The surface this binder covered was mostly helical, with a little strand alongside, and mixed aromatic and aliphatic side chains with polar and acidic ones. It belonged to a response regulator from Phenylobacterium, and the binder was an 87-residue minibinder. All structures and binding outcomes here were computed, and none was measured.

Target sequence: MLTTRLADKARPSPDTPAGAGPPTRPAEADDPHAGLEELKVMIVDDEFLAAWHLQALLEDMGVVHSELAHDGPSALATARRFQPDLVLMDMNLGAASFDGAETARRLLAERPLRLIFITAYGDPGTLDLIHTAAPDADVLIKPANPARLRDLVVGGRRH

Starting binder: SSEAALRAYYRVLQRIGRRERIREFLSARTPEERRAYFERLGAEVGRSDDAELRADFEEFRRAAEREGLDVALEEMADAVRRYFPGV

In the starting model, the binder's first helix lay against the target's Phe48, Leu49, Trp52, Gln55 and Leu68. Its second helix reached Trp52 and Asp60, while its Tyr83 and Phe84 covered the stretch from Leu49 to Ala56. Each round tested one replacement on the incumbent, meaning the best design so far.

The first round changed Arg19 to His in the binder's second helix, which decreased its predicted affinity. Arg19 had formed a salt bridge with the target's Asp60, and the variant could not be placed reliably. Histidine is shorter and mostly uncharged, so this version of the binder may have depended on that bridge.

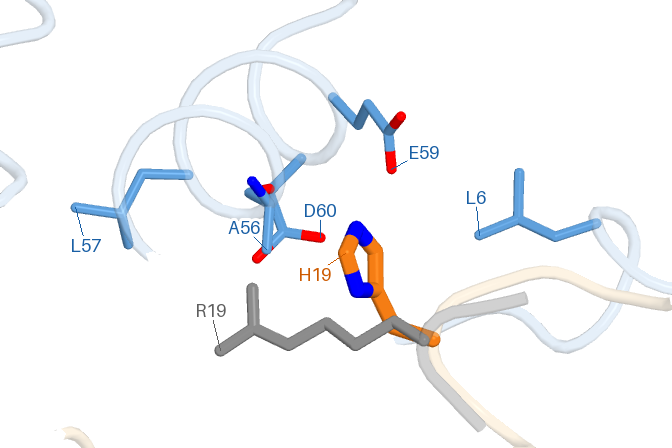
Arg19 to His, overlaid on the earlier pose near target Ala56, Glu59 and Asp60, with the old side chain gray, the new one orange and the target blue. Each close-up shows one of several predicted models, with close polar atoms joined by dashes; the description keeps to bonds found in a majority of the models.

Next door came Glu20 to Lys, which on this prediction would make binding weaker. Glu20 had no consistent contact with the target, and the variant's position was uncertain, so the contacts did not explain the cost of reversing the charge.

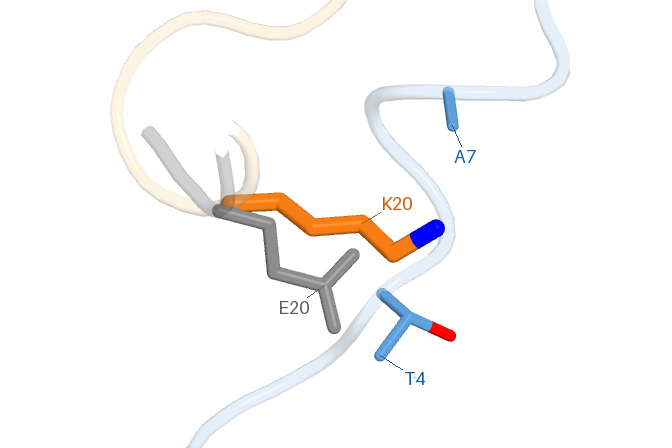
Glu20 to Lys, overlaid on the earlier pose near target Thr4 and Ala7.

The Arg19 to Ala form of the binder was also predicted to grip less tightly. No dependable binding geometry emerged. A methyl group cannot replace the salt bridge to the target's Asp60, which again suggested that the starting design needed it.

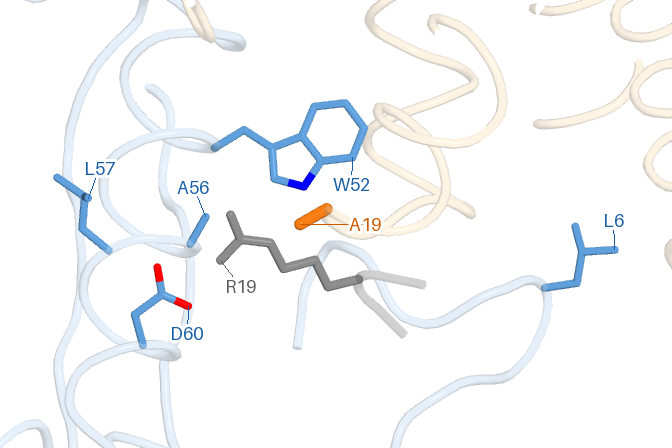
Arg19 to Ala, with target Trp52, Ala56, Leu57 and Asp60.

With Arg18 to Asp, in the loop before the second helix, the binder's affinity was expected to fall. Arg18 had only brushed the target's Leu6, Ala7 and Asp8, and the variant had no trustworthy placement. Repulsion from Asp8 was conceivable, but such faint contacts were thin evidence.

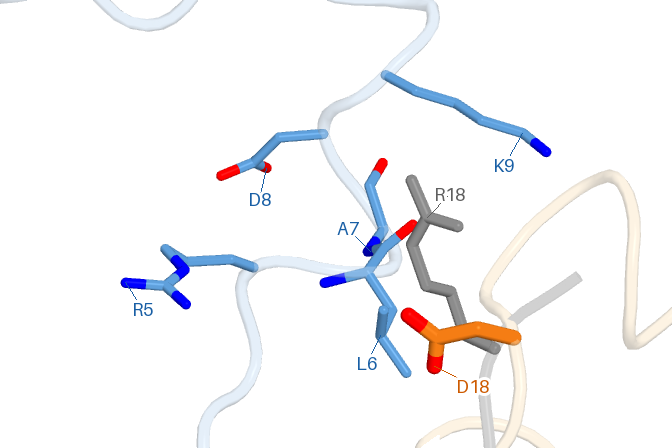
Arg18 to Asp, overlaid on the earlier pose near target Leu6, Ala7 and Asp8.

The modelled grip of the Tyr10 to His variant tightened greatly, and it became the incumbent. Tyr10, in the first helix, had rested against the target's Phe48, Trp52, Gln55 and Leu68 and hydrogen-bonded to Gln55. Histidine kept that bond and the packing with Phe48, Trp52 and Leu68, but the pose shifted. The binder's Gln14 now hydrogen-bonded to Gln55 and the backbone of Ser66, and its Arg23 formed a salt bridge with Asp60. The smaller ring probably let the binder settle where these polar partners could meet.

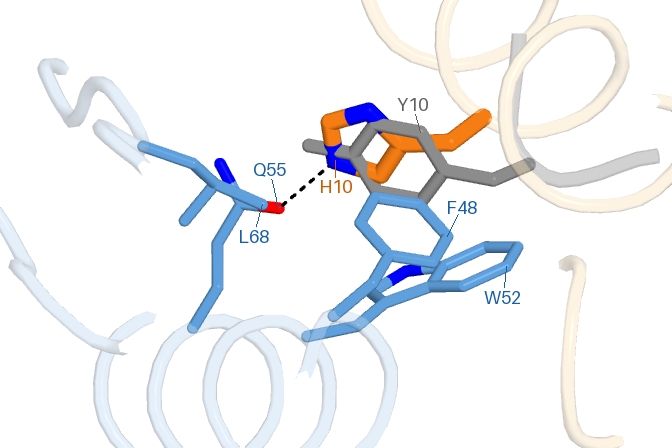
Tyr10 to His, with target Phe48, Trp52, Gln55 and Leu68.

Near the start of the first helix, Glu3 to Arg sharply decreased the computed affinity. Glu3 had grazed the target's Phe48. Arginine came near Asp46 and Glu47 too, but formed no salt bridge, and the binder's Gln14 lost its bond to Gln55. That distant loss may have mattered more than any new attraction.

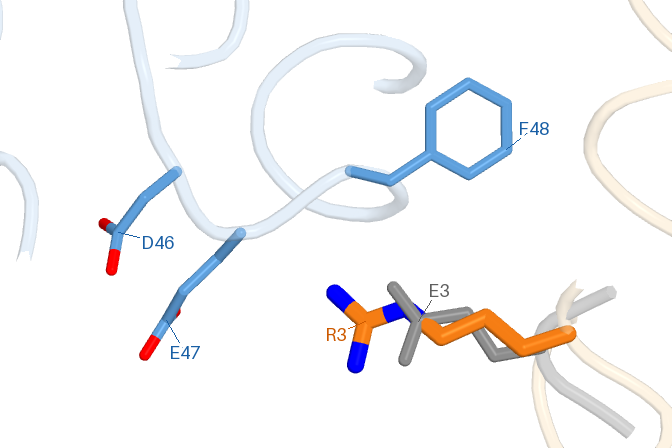
Glu3 to Arg, with target Asp46, Glu47 and Phe48.

Gln14 to Arg, later in the same helix, would by prediction make binding weaker. Arginine gained a salt bridge with the target's Glu67 but gave up the hydrogen bonds to Gln55 and the Ser66 backbone. An amide, able to both donate and accept, seemed to suit this spot better than a long cation.

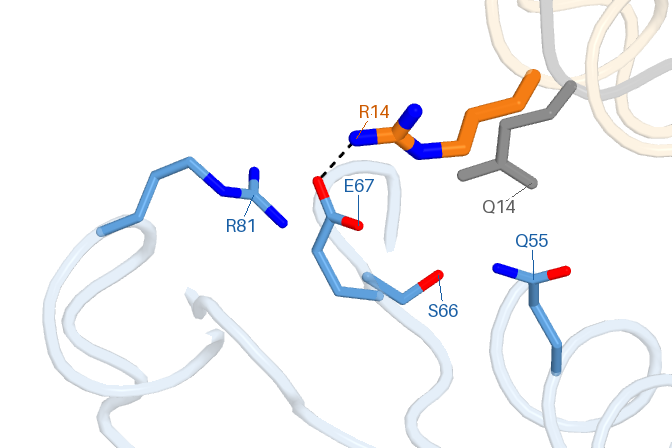
Gln14 to Arg, with target Gln55, Ser66 and Glu67.

The Leu6 to Val form was predicted to hold the target far less tightly. From the first helix, Leu6 had nestled against the target's Phe48 and Leu49, whereas the variant could not be positioned with confidence. Valine probably fell short of that greasy patch, and its branching is also less favorable in a helix.

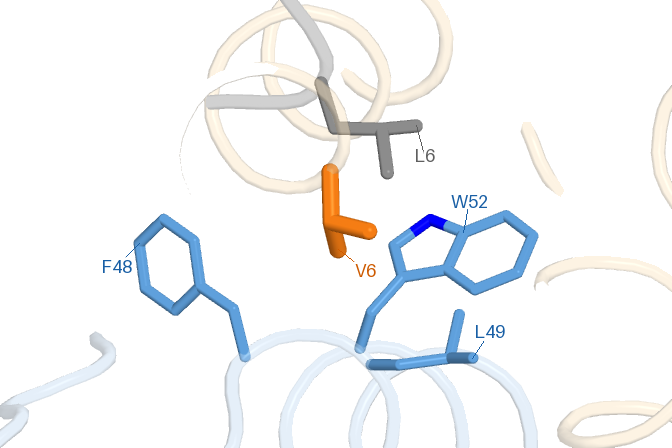
Leu6 to Val, with target Phe48, Leu49 and Trp52.

With Val80 to Leu in the fifth helix, the binder's affinity was expected to rise, and this variant took over as incumbent. Valine had only skimmed the target's Leu49, while the longer leucine reached Trp52. The added hydrophobic contact apparently outweighed the loss of the salt bridge between binder Arg23 and target Asp60.

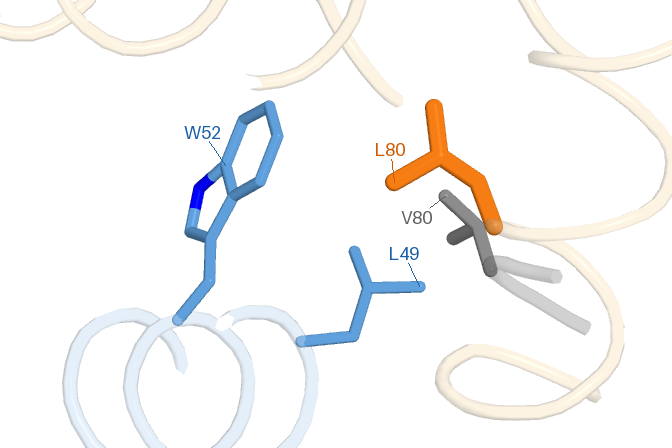
Val80 to Leu, with target Leu49 and Trp52.

The predicted grip of the Arg7 to Ile variant neither tightened nor loosened appreciably, so the incumbent stayed. Both side chains leaned from the first helix onto the target's Phe48, suggesting that arginine contributed through its hydrocarbon stem more than its charge.

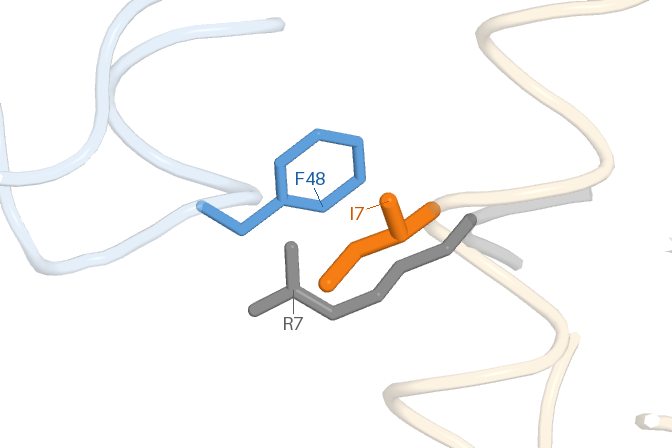
Arg7 to Ile, with target Phe48.

Back in the loop, Arg18 to Thr greatly decreased the binder's predicted affinity. Arg18 had no lasting target contact in this incumbent, and the variant's placement was unreliable. With both aspartate and threonine faring worse, arginine may have supported the binder's own structure, though the contacts could not show that.

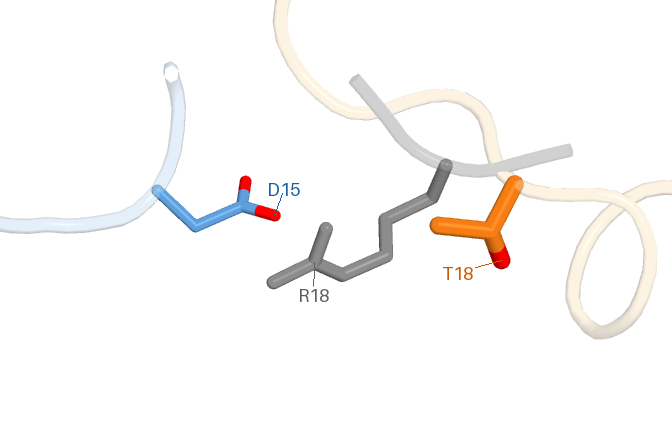
Arg18 to Thr, overlaid on the earlier pose near target Asp15.

Gly17 to Phe, in the same loop, would on this prediction make binding much weaker. The glycine had no regular partner on the target, and the variant found no convincing pose. Glycine allows backbone angles that other residues resist, so the turn may have been strained.

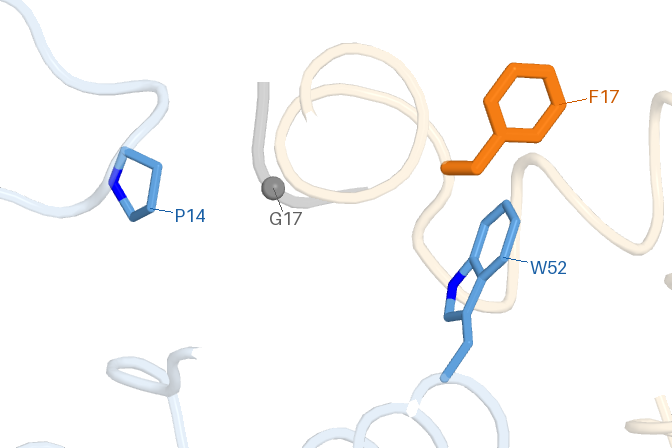
Gly17 to Phe, overlaid on the earlier pose near target Pro14 and Trp52.

The Arg7 to Tyr form gripped far less tightly in the calculation. Where arginine and isoleucine had both lain against the target's Phe48, tyrosine left the binding geometry unresolved. A broad, rigid ring perhaps did not fit where an aliphatic chain did.

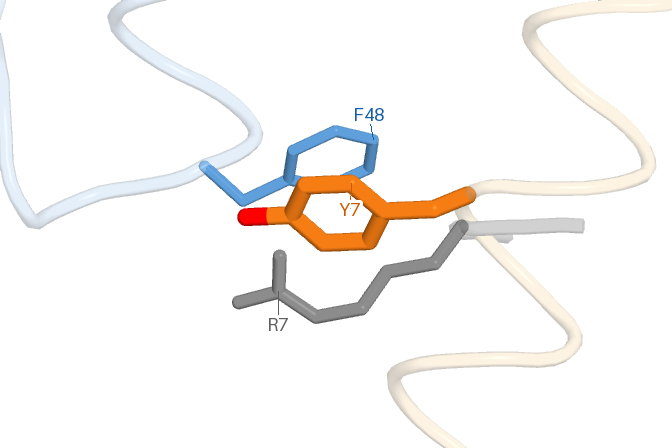
Arg7 to Tyr, overlaid on the earlier pose near target Phe48.

With Leu13 to Ile in the first helix, affinity was expected to fall steeply. Both isomers touched the target's Trp52, but the backbone hydrogen bond between binder Tyr83 and target His53 disappeared. Moving the branch point may have disturbed the packing enough to displace that distant part of the binder.

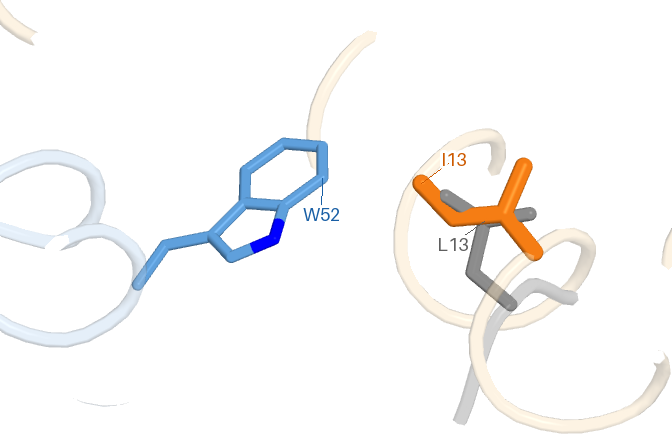
Leu13 to Ile, with target Trp52.

Arg19 to His then returned, on a binder now carrying His10 and Leu80. Its modelled grip tightened, making it the new incumbent. Arginine had lain against the target's Asp60 and formed a salt bridge with it. Histidine instead tucked against Trp52, Gln55 and Ala56, hydrogen-bonded to Trp52 and Gln55, and made a backbone hydrogen bond with Glu59. The binder's Glu20 also gained a backbone bond to Glu59 and its Arg23 regained Asp60, while its Leu13 and Phe84 came away from Trp52. The same replacement had been predicted to weaken the starting design, so the intervening changes presumably positioned histidine to find these partners while Arg23 took over the salt bridge.

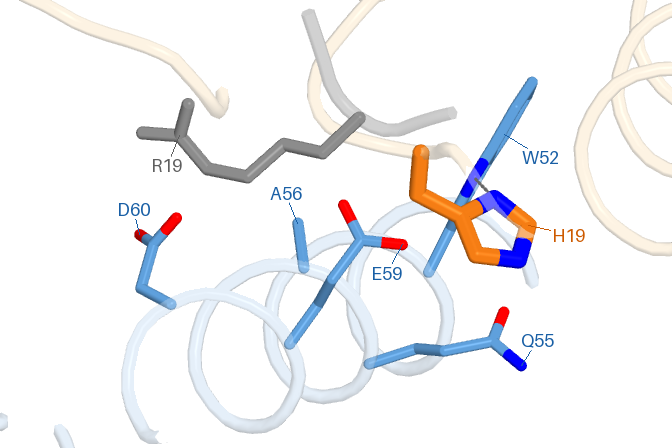
Arg19 to His, with target Trp52, Gln55, Ala56, Glu59 and Asp60.

In the second helix, Glu20 to Asp left the predicted affinity about unchanged and was not kept. The backbone hydrogen bond to the target's Glu59 survived, as a main-chain interaction well might. Aspartate put its negative charge close to that of Glu59, with no evident net cost.

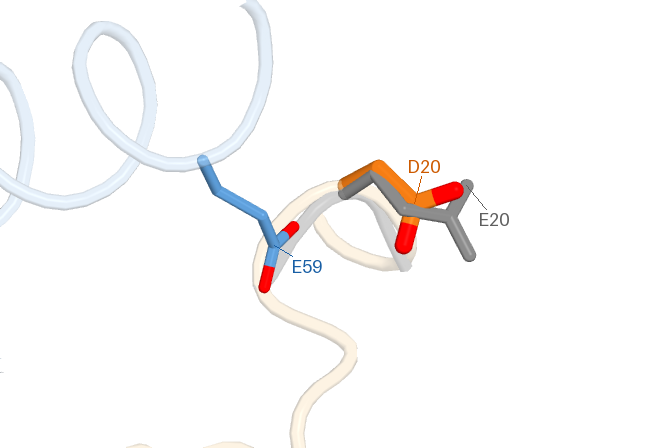
Glu20 to Asp, with target Glu59.

The best design overall therefore carried Tyr10 to His, Val80 to Leu and Arg19 to His. It had a confidently modelled interface and was predicted to bind far better than the starting binder.

Final binder: SSEAALRAYHRVLQRIGRHERIREFLSARTPEERRAYFERLGAEVGRSDDAELRADFEEFRRAAEREGLDVALEEMADALRRYFPGV

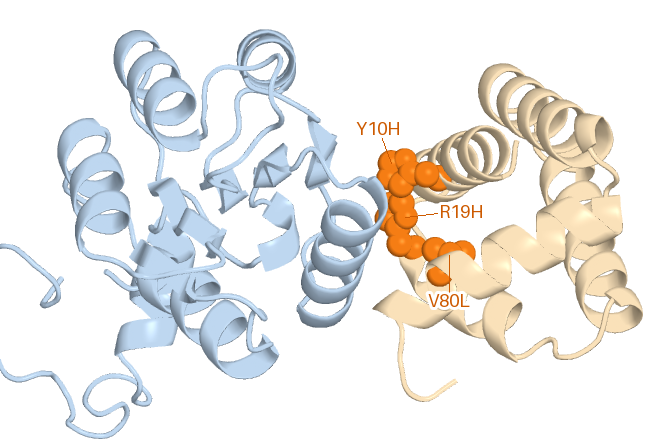
The final complex, with the target pale blue, the binder pale orange and the replaced side chains His10, His19 and Leu80 as orange spheres.

For this target, the predictions favored close coverage of the patch around its Phe48, Leu49 and Trp52. On the binder, that meant leucine at 6 and 80 and a side chain with aliphatic character at 7, supported by Tyr9 and Ile22 on Trp52 and by Tyr83 and Phe84 around His53 and Ala56. Along the polar edge, they favored compact hydrogen-bonding groups facing the target's Gln55: histidine at 10, glutamine at 14 and, once His10 and Leu80 were present, histidine at 19. Binder Arg23 paired with target Asp60, and either acidic residue served at binder position 20.

The predictions argued against valine at binder position 6, isoleucine at 13, tyrosine at 7, and arginine at 3 or 14 despite the nearby target acids. Lysine at 20 and alanine at 19 were also disfavored, though tested only on the starting design. Finally, they favored leaving the loop's Gly17 and Arg18 alone, even though neither made steady contact with the target.